The target is RNA 2',3'-cyclic phosphodiesterase from Methylophaga, possibly a single domain of it.

Target sequence: MKRLFFALWPDNNSRQQIAQINQQIFFPDIRKLIPDNLHITLVFLGNVDDAIATAVQQRAGDIIAPPISLEFNELDYWVKPKIVCLTCQRQPKAVYQLVNALTAMLAEYPVRVEQRPYRAHITLARKAKQRPELNFSPVVINADSFALVESISTEKGVRYQVRERWLLKG

Starting minibinder: QPFSEEEQELYLEFVLELLEEEYGMTYNEAREFYEQSPESLDEIALEVILARAEDNGDDDAENIAAALDAFFSDFYDFLKRRQ

In silico complex, binder last:
């Protein structure tokens, strides 16, 4: 069994930019995501057996979708879950095209697929008891690839490991 | 009594539906929330139940105990529907 998801995986420069924004957040007991874990989830698979994991990884190479440019220009605070994240005021058609292609592929397997409209976000922190006030320039993520990522539980928390990447061209 | 492996997976699904309903999360957001949490599934469920009680003004000990009883009753009904 492997715990898997598809994501856009920011480069080191983008991670550094986001980490600098994240340094402005300071509350008691807030839990910031570490820079290595910053990502943009596309679709979750959940726990899948190794045969499904291998098949999905091979099928992802057949997906043809254009490069994606996401402008993260909003700070959102999800009050009940106490999550601080960056979101996009407007999402391009290209991100919906990729998410829809991944969802259509996953529908061929015993995997629960998302039914609500896709909402791109970058989680910055959890356990935020109030909305932070931040000043930041929009973060533009230019994705020329997408990744299959394994979520690994450790005694020290969750660690993400990229299994494979595929170019976005089309 | 202890949960079987199948019951543990159904319990996860039940708690994810609770996150979707109570927190307004999509399935992907609820799954990400669970996987990024150091808390156990029981602790997450309790946190959501306590948040619901606070919203309703029902956060005294007797109302919280009743909410916990109702939660597990609903979960066992959920299990019966899957059998």

Every structure and every effect on binding described here comes from computation, not experiment.

## Mutant 1

Problem: Binder residues L12 (helix 1) and R52 (helix 3) make no lasting contact with the target. What does L12->E/R52->T do?

Solution: It is predicted to improve binding and becomes the best design so far. E12 hydrogen-bonds to target N47, which leucine's side chain cannot do, while T52 finds no partner. The new bond may explain the gain, but neither replacement is tested alone.

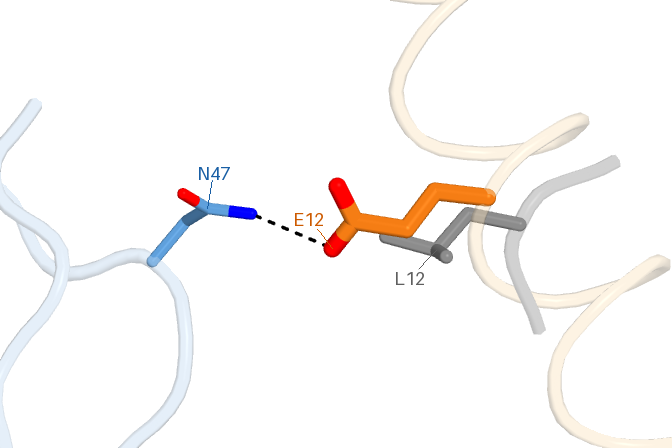
L12->E beside target N47, with the old side chain gray, the new one orange and target residues blue. Throughout, dashed lines are the polar contacts of just the one model drawn; a bond that most other predictions lack is treated as absent in the text.

## Mutant 2

Problem: In binder helix 2, E29 lies against target W78. F33 contacts target P81, I83 and R126, and its backbone hydrogen-bonds to R126. How does E29->R/F33->M fare?

Solution: It is expected to hurt badly, and no reliable bound arrangement emerges. A positive charge near target R119, or the loss of the ring, could be responsible.

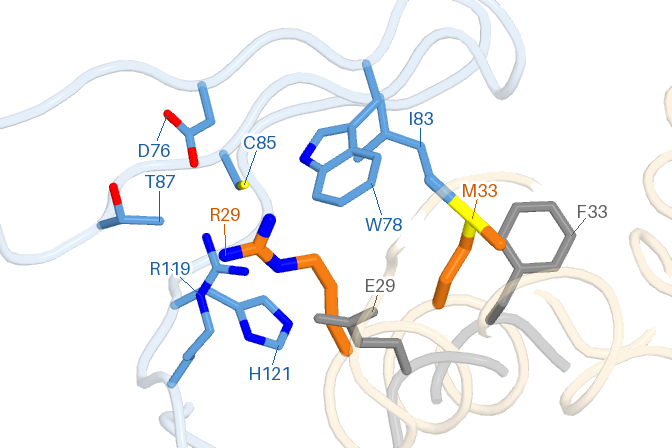
E29->R/F33->M with target W78, I83, R119 and H121.

## Mutant 3

Problem: D55, in binder helix 3, forms a salt bridge with target K80. What follows from D55->L?

Solution: This mutant is predicted to bind more weakly. L55 loses touch with the target, and the binder shifts. Since this is the only replacement, the charge pair probably helps position the binder.

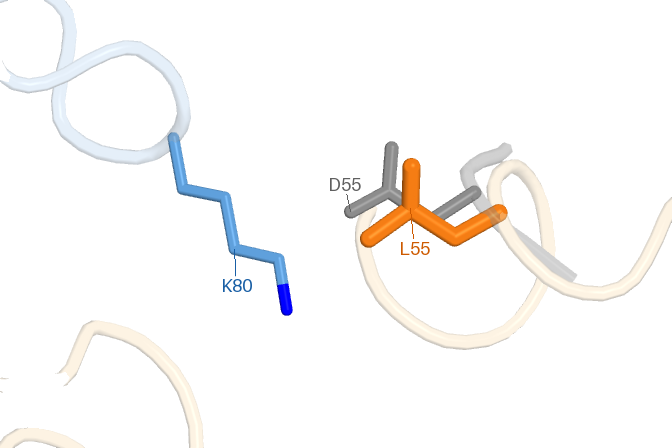
D55->L beside target K80.

## Mutant 4

Problem: Binder Y23 (helix 1) rests against target K80 and P81, and F33 against P81, I83 and R126. Loop residue S37 grazes target R31, R126 and V158. What about Y23->F/F33->D/S37->W?

Solution: It is predicted to be very harmful, and the binder's placement becomes uncertain. Aspartate may suit the greasy patch at target I83 poorly, and tryptophan may crowd its neighbors.

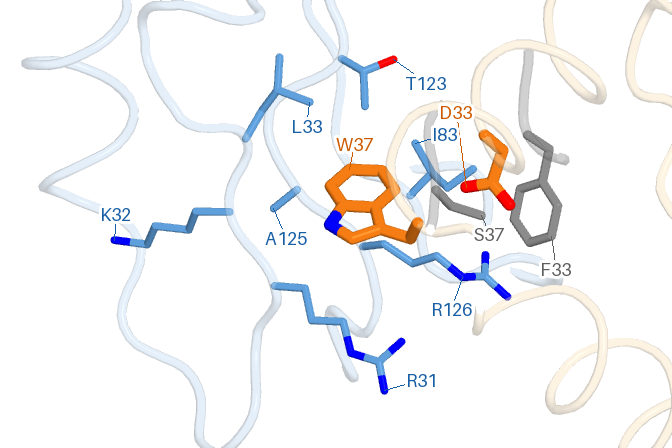
S37->W/F33->D with target R31, L33, I83 and R126.

## Mutant 5

Problem: Q36, in binder helix 2, hydrogen-bonds to target H39 and touches F44 and Y160. What is the effect of Q36->E?

Solution: The replacement is predicted to stabilize the complex and joins the best design so far. E36 hydrogen-bonds to target Y160 and contacts V158, while binder M25 reaches target W78. The two side chains are similar in size, so the gain likely comes from a charge that suits Y160's hydroxyl and nearby R126.

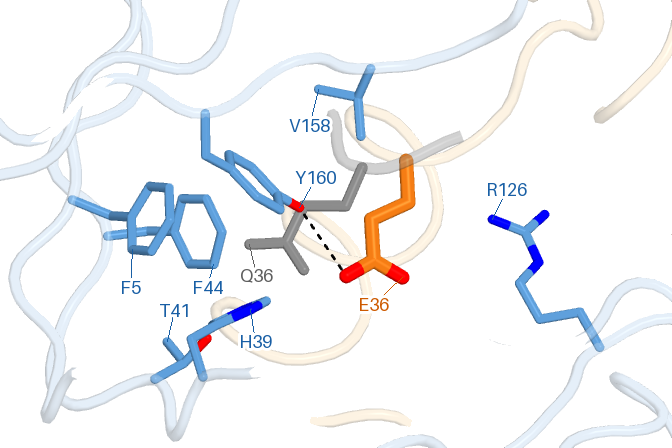
Q36->E with target H39, R126, V158 and Y160.

## Mutant 6

Problem: Binder E20 (helix 1) pairs with target R112. N28 (helix 2) hydrogen-bonds to the backbone of target F44 and, through its own backbone, to E114. How does E20->L/N28->L compare?

Solution: It is predicted to impair binding. L20 only brushes R112, which now pairs with binder E17. L28 contacts target T41, E114 and Y118 but loses the F44 bond. Added nonpolar contact apparently cannot repay the lost polar ones.

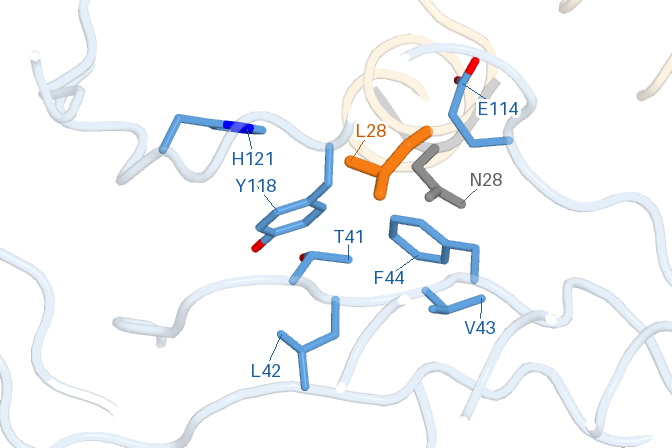
N28->L with target T41, F44, E114 and Y118.

## Mutant 7

Problem: Binder E9 grazes target M1. In helix 2, E32 hydrogen-bonds to target H39, T41 and H121, while E35 touches R3 and F44 and bonds to S151. What does E9->S/E32->Q/E35->P do?

Solution: The mutant is predicted to bind far more weakly, with no dependable docking. Glutamine may upset E32's bonding network, and proline, lacking a backbone NH, may distort the helix.

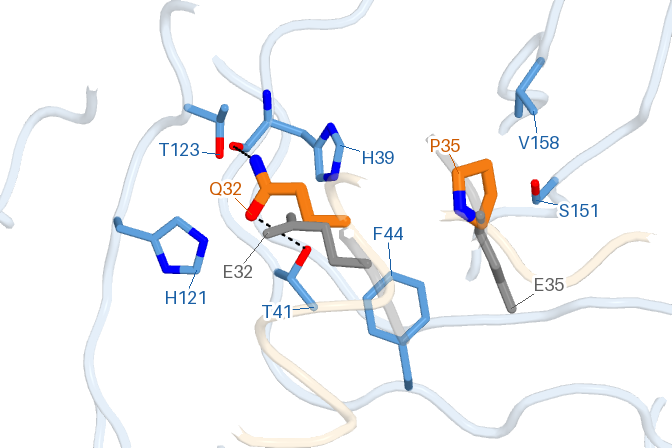
E32->Q/E35->P with target H39, T41, H121 and S151.

## Mutant 8

Problem: Y27, in binder helix 2, leans on target R112, and its backbone bonds to E114. E35 contacts target R3, F44 and S151. What comes of Y27->R/E35->N?

Solution: The pair is predicted to be harmless but no better, and is not kept. R27 retains tyrosine's contacts but brings positive charge near R112. N35 hydrogen-bonds to target R3, S151 and Y160. Repulsion and new bonds may cancel.

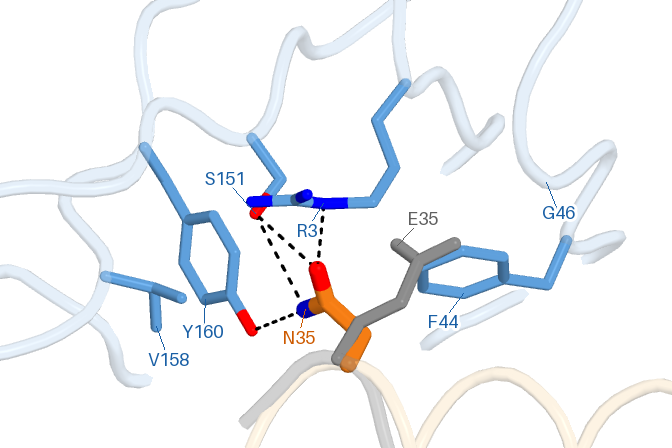
E35->N with target R3, F44, S151 and Y160.

## Mutant 9

Problem: Binder loop residue M25 touches target W78 and P81, Y27 meets R112, and E36 contacts V158 and Y160. How does M25->F/Y27->R/E36->L fare?

Solution: It is predicted to destabilize the complex greatly. F25 keeps methionine's contacts, but R27 again faces R112's like charge, L36 loses the Y160 bond, and the binder shifts. Because R27 was tolerated in mutant 8, L36 is a likelier cause.

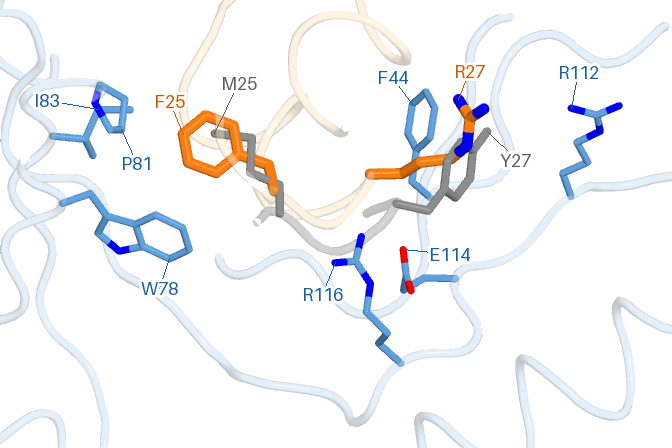
M25->F/Y27->R with target W78, P81, R112 and E114.

## Mutant 10

Problem: Binder E9 and S37 only skim target M1 and R126, respectively. What does E9->R/S37->Q change?

Solution: It is expected to hurt. R9 finds no partner, and Q37 just brushes target R31, R126 and V158. Neighboring binder contacts rearrange, with gains and losses that do not clearly explain the result.

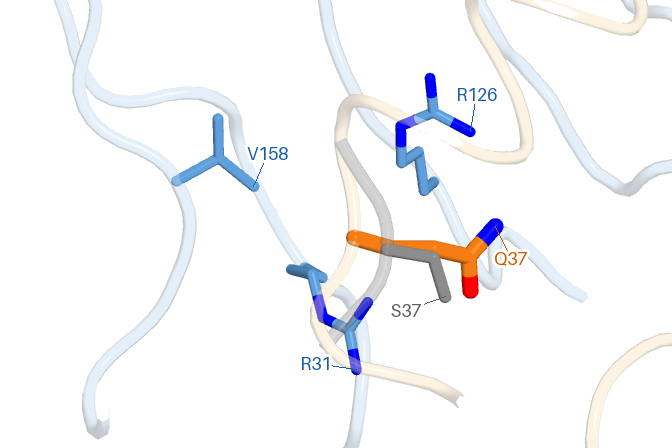
S37->Q with target R31, R126 and V158.

## Mutant 11

Problem: In binder helix 1, E12 hydrogen-bonds to target N47, and E22's backbone bonds to target K80. What about E12->A/E22->D?

Solution: This is predicted to impair binding severely. Both positions lose contact, and binder Y23 leaves target P81. Alanine cannot replace the N47 bond, and aspartate, a poorer helix former, may disturb the backbone near K80.

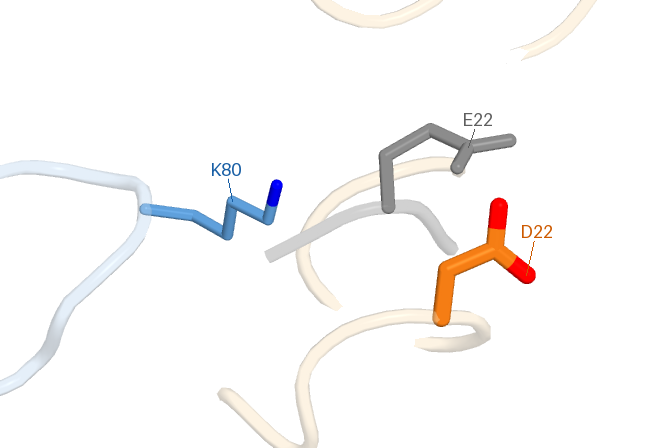
E22->D beside target K80.

## Mutant 12

Problem: Binder F33 sits against target I83 and R126, and E36 contacts target V158 and Y160. What is the effect of F33->Y/E36->Q?

Solution: Together they are predicted to be harmful. Y33 touches target P81 and I83 and keeps its backbone bond to R126. Q36 trades the Y160 hydrogen bond for one to H39. This reverses mutant 5, so the lost charge is the likelier cause.

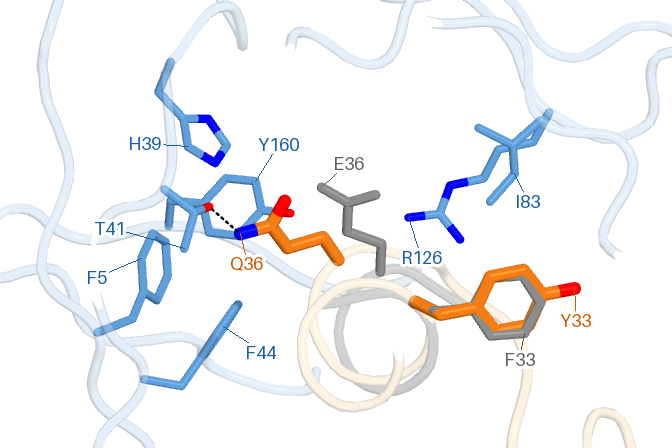
E36->Q/F33->Y with target H39, I83, R126 and Y160.

## Mutant 13

Problem: Binder F33 contacts target I83 and R126, while loop residue E39 forms salt bridges with target R31 and K127. How does F33->L/E39->P compare?

Solution: It is expected to hurt greatly. L33 still touches I83 and R126 but loses its backbone bond to R126, and P39 contacts nothing. Removing the acid from this basic patch probably contributes.

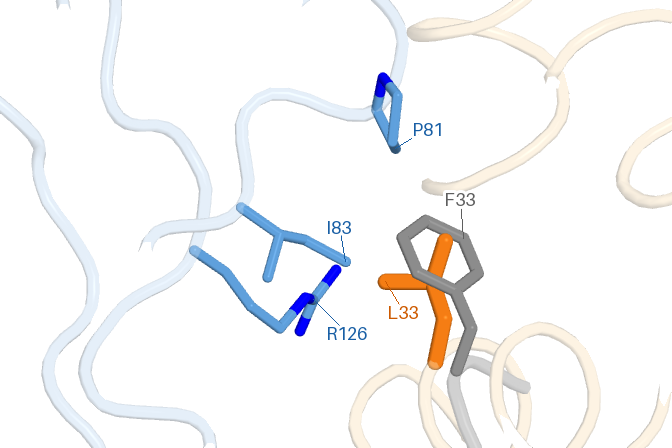
F33->L with target P81, I83 and R126.

## Mutant 14

Problem: Binder E20 pairs with target R112, and Y23 rests on target K80 and P81. What follows from E20->A/Y23->F?

Solution: Much weaker binding is predicted. F23 keeps tyrosine's contacts, but A20 only grazes target R116. Binder E17 takes over R112, and distant E39 loses its salt bridges. As in mutant 6, E17 seems an inadequate substitute, though the missing tyrosine hydroxyl may also matter.

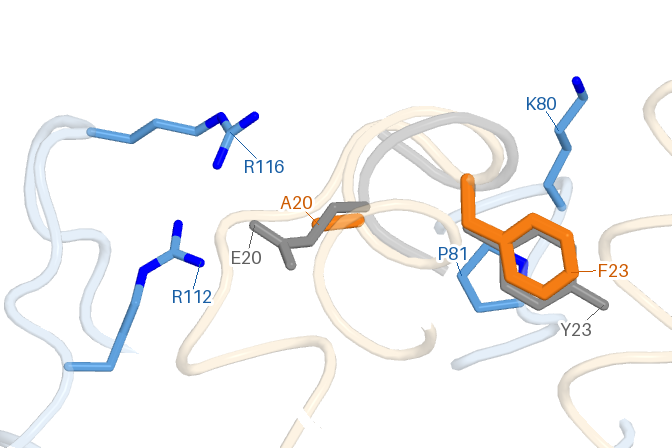
Y23->F/E20->A with target K80, P81, R112 and R116.

## Mutant 15

Problem: Binder Y23 touches target K80 and P81, N28 bonds to target F44's backbone, and E47 (helix 3) pairs with target K127. What does Y23->K/N28->L/E47->L do?

Solution: It is predicted to destabilize the complex sharply, and the binder moves. K23 scarcely reaches K80, a like charge, and L47 loses the salt bridge. L28 contacts target F44, W78 and H121 without the F44 hydrogen bond. Any of these losses could contribute.

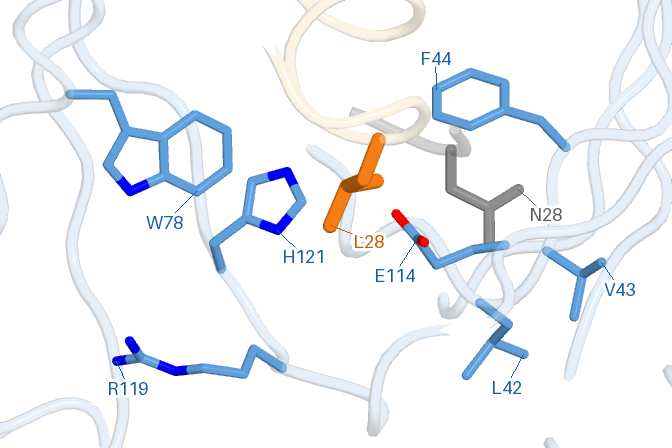
N28->L with target F44, W78, E114 and H121.

## Mutant 16

Problem: Binder M25 touches target W78 and P81, Y27 meets R112, and F33 contacts I83 and R126. How does M25->F/Y27->W/F33->Y fare?

Solution: It is predicted to bind more tightly and is kept. F25 additionally reaches target I83, while W27 and Y33 preserve their predecessors' contacts. Binder E17 and E20 gain salt bridges to target R112 and R116, respectively. Larger aromatic side chains may cover these surfaces better, though none can be credited alone. The result also suggests that F25 and Y33 were not the main problems in mutants 9 and 12.

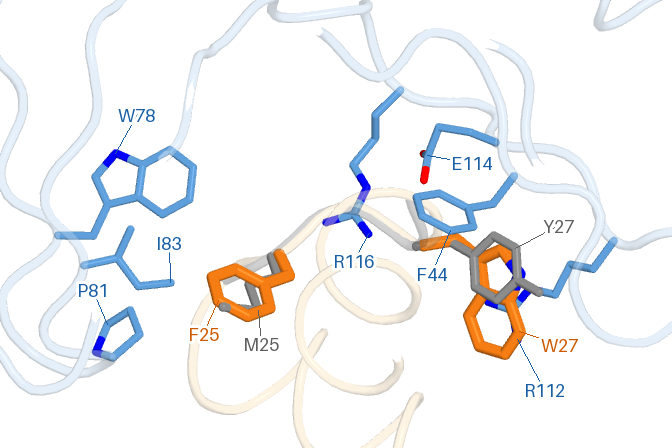
M25->F/Y27->W with target W78, P81, I83 and R112.

## What the target wants

Mutant 16 is the best overall, carrying L12->E/M25->F/Y27->W/F33->Y/Q36->E/R52->T. It is predicted to bind far more tightly than the starting design.

Final sequence: QPFSEEEQELYEEFVLELLEEEYGFTWNEAREYYEESPESLDEIALEVILATAEDNGDDDAENIAAALDAFFSDFYDFLKRRQ

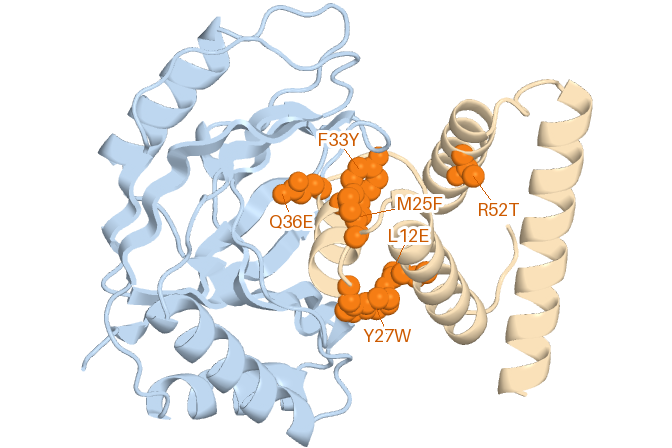
The final complex, with the target pale blue, the binder pale orange and the replaced side chains as orange spheres.

The predictions favor a binder centered on helix 2, with polar groups against the target's strands: N28 at F44's backbone, E32 at H39, T41 and H121, and a hydrogen-bonding residue at 35 near S151. Aromatic rings suit binder positions 23, 25, 27 and 33, covering target W78, P81, I83 and the R112 and R126 side chains.

Acids are favored around this core. Binder E20 pairs with target R112 and R116, E22 and D55 with K80, E29 with R119, E36 with R126, and E39 with R31 and K127, while E12 bonds to N47. Only positions 36 and 55 are tested alone, so their support is the clearest.

The predictions argue against neutralizing these acids, putting leucine at 28, removing the ring at 33, or placing proline at 35 or 39.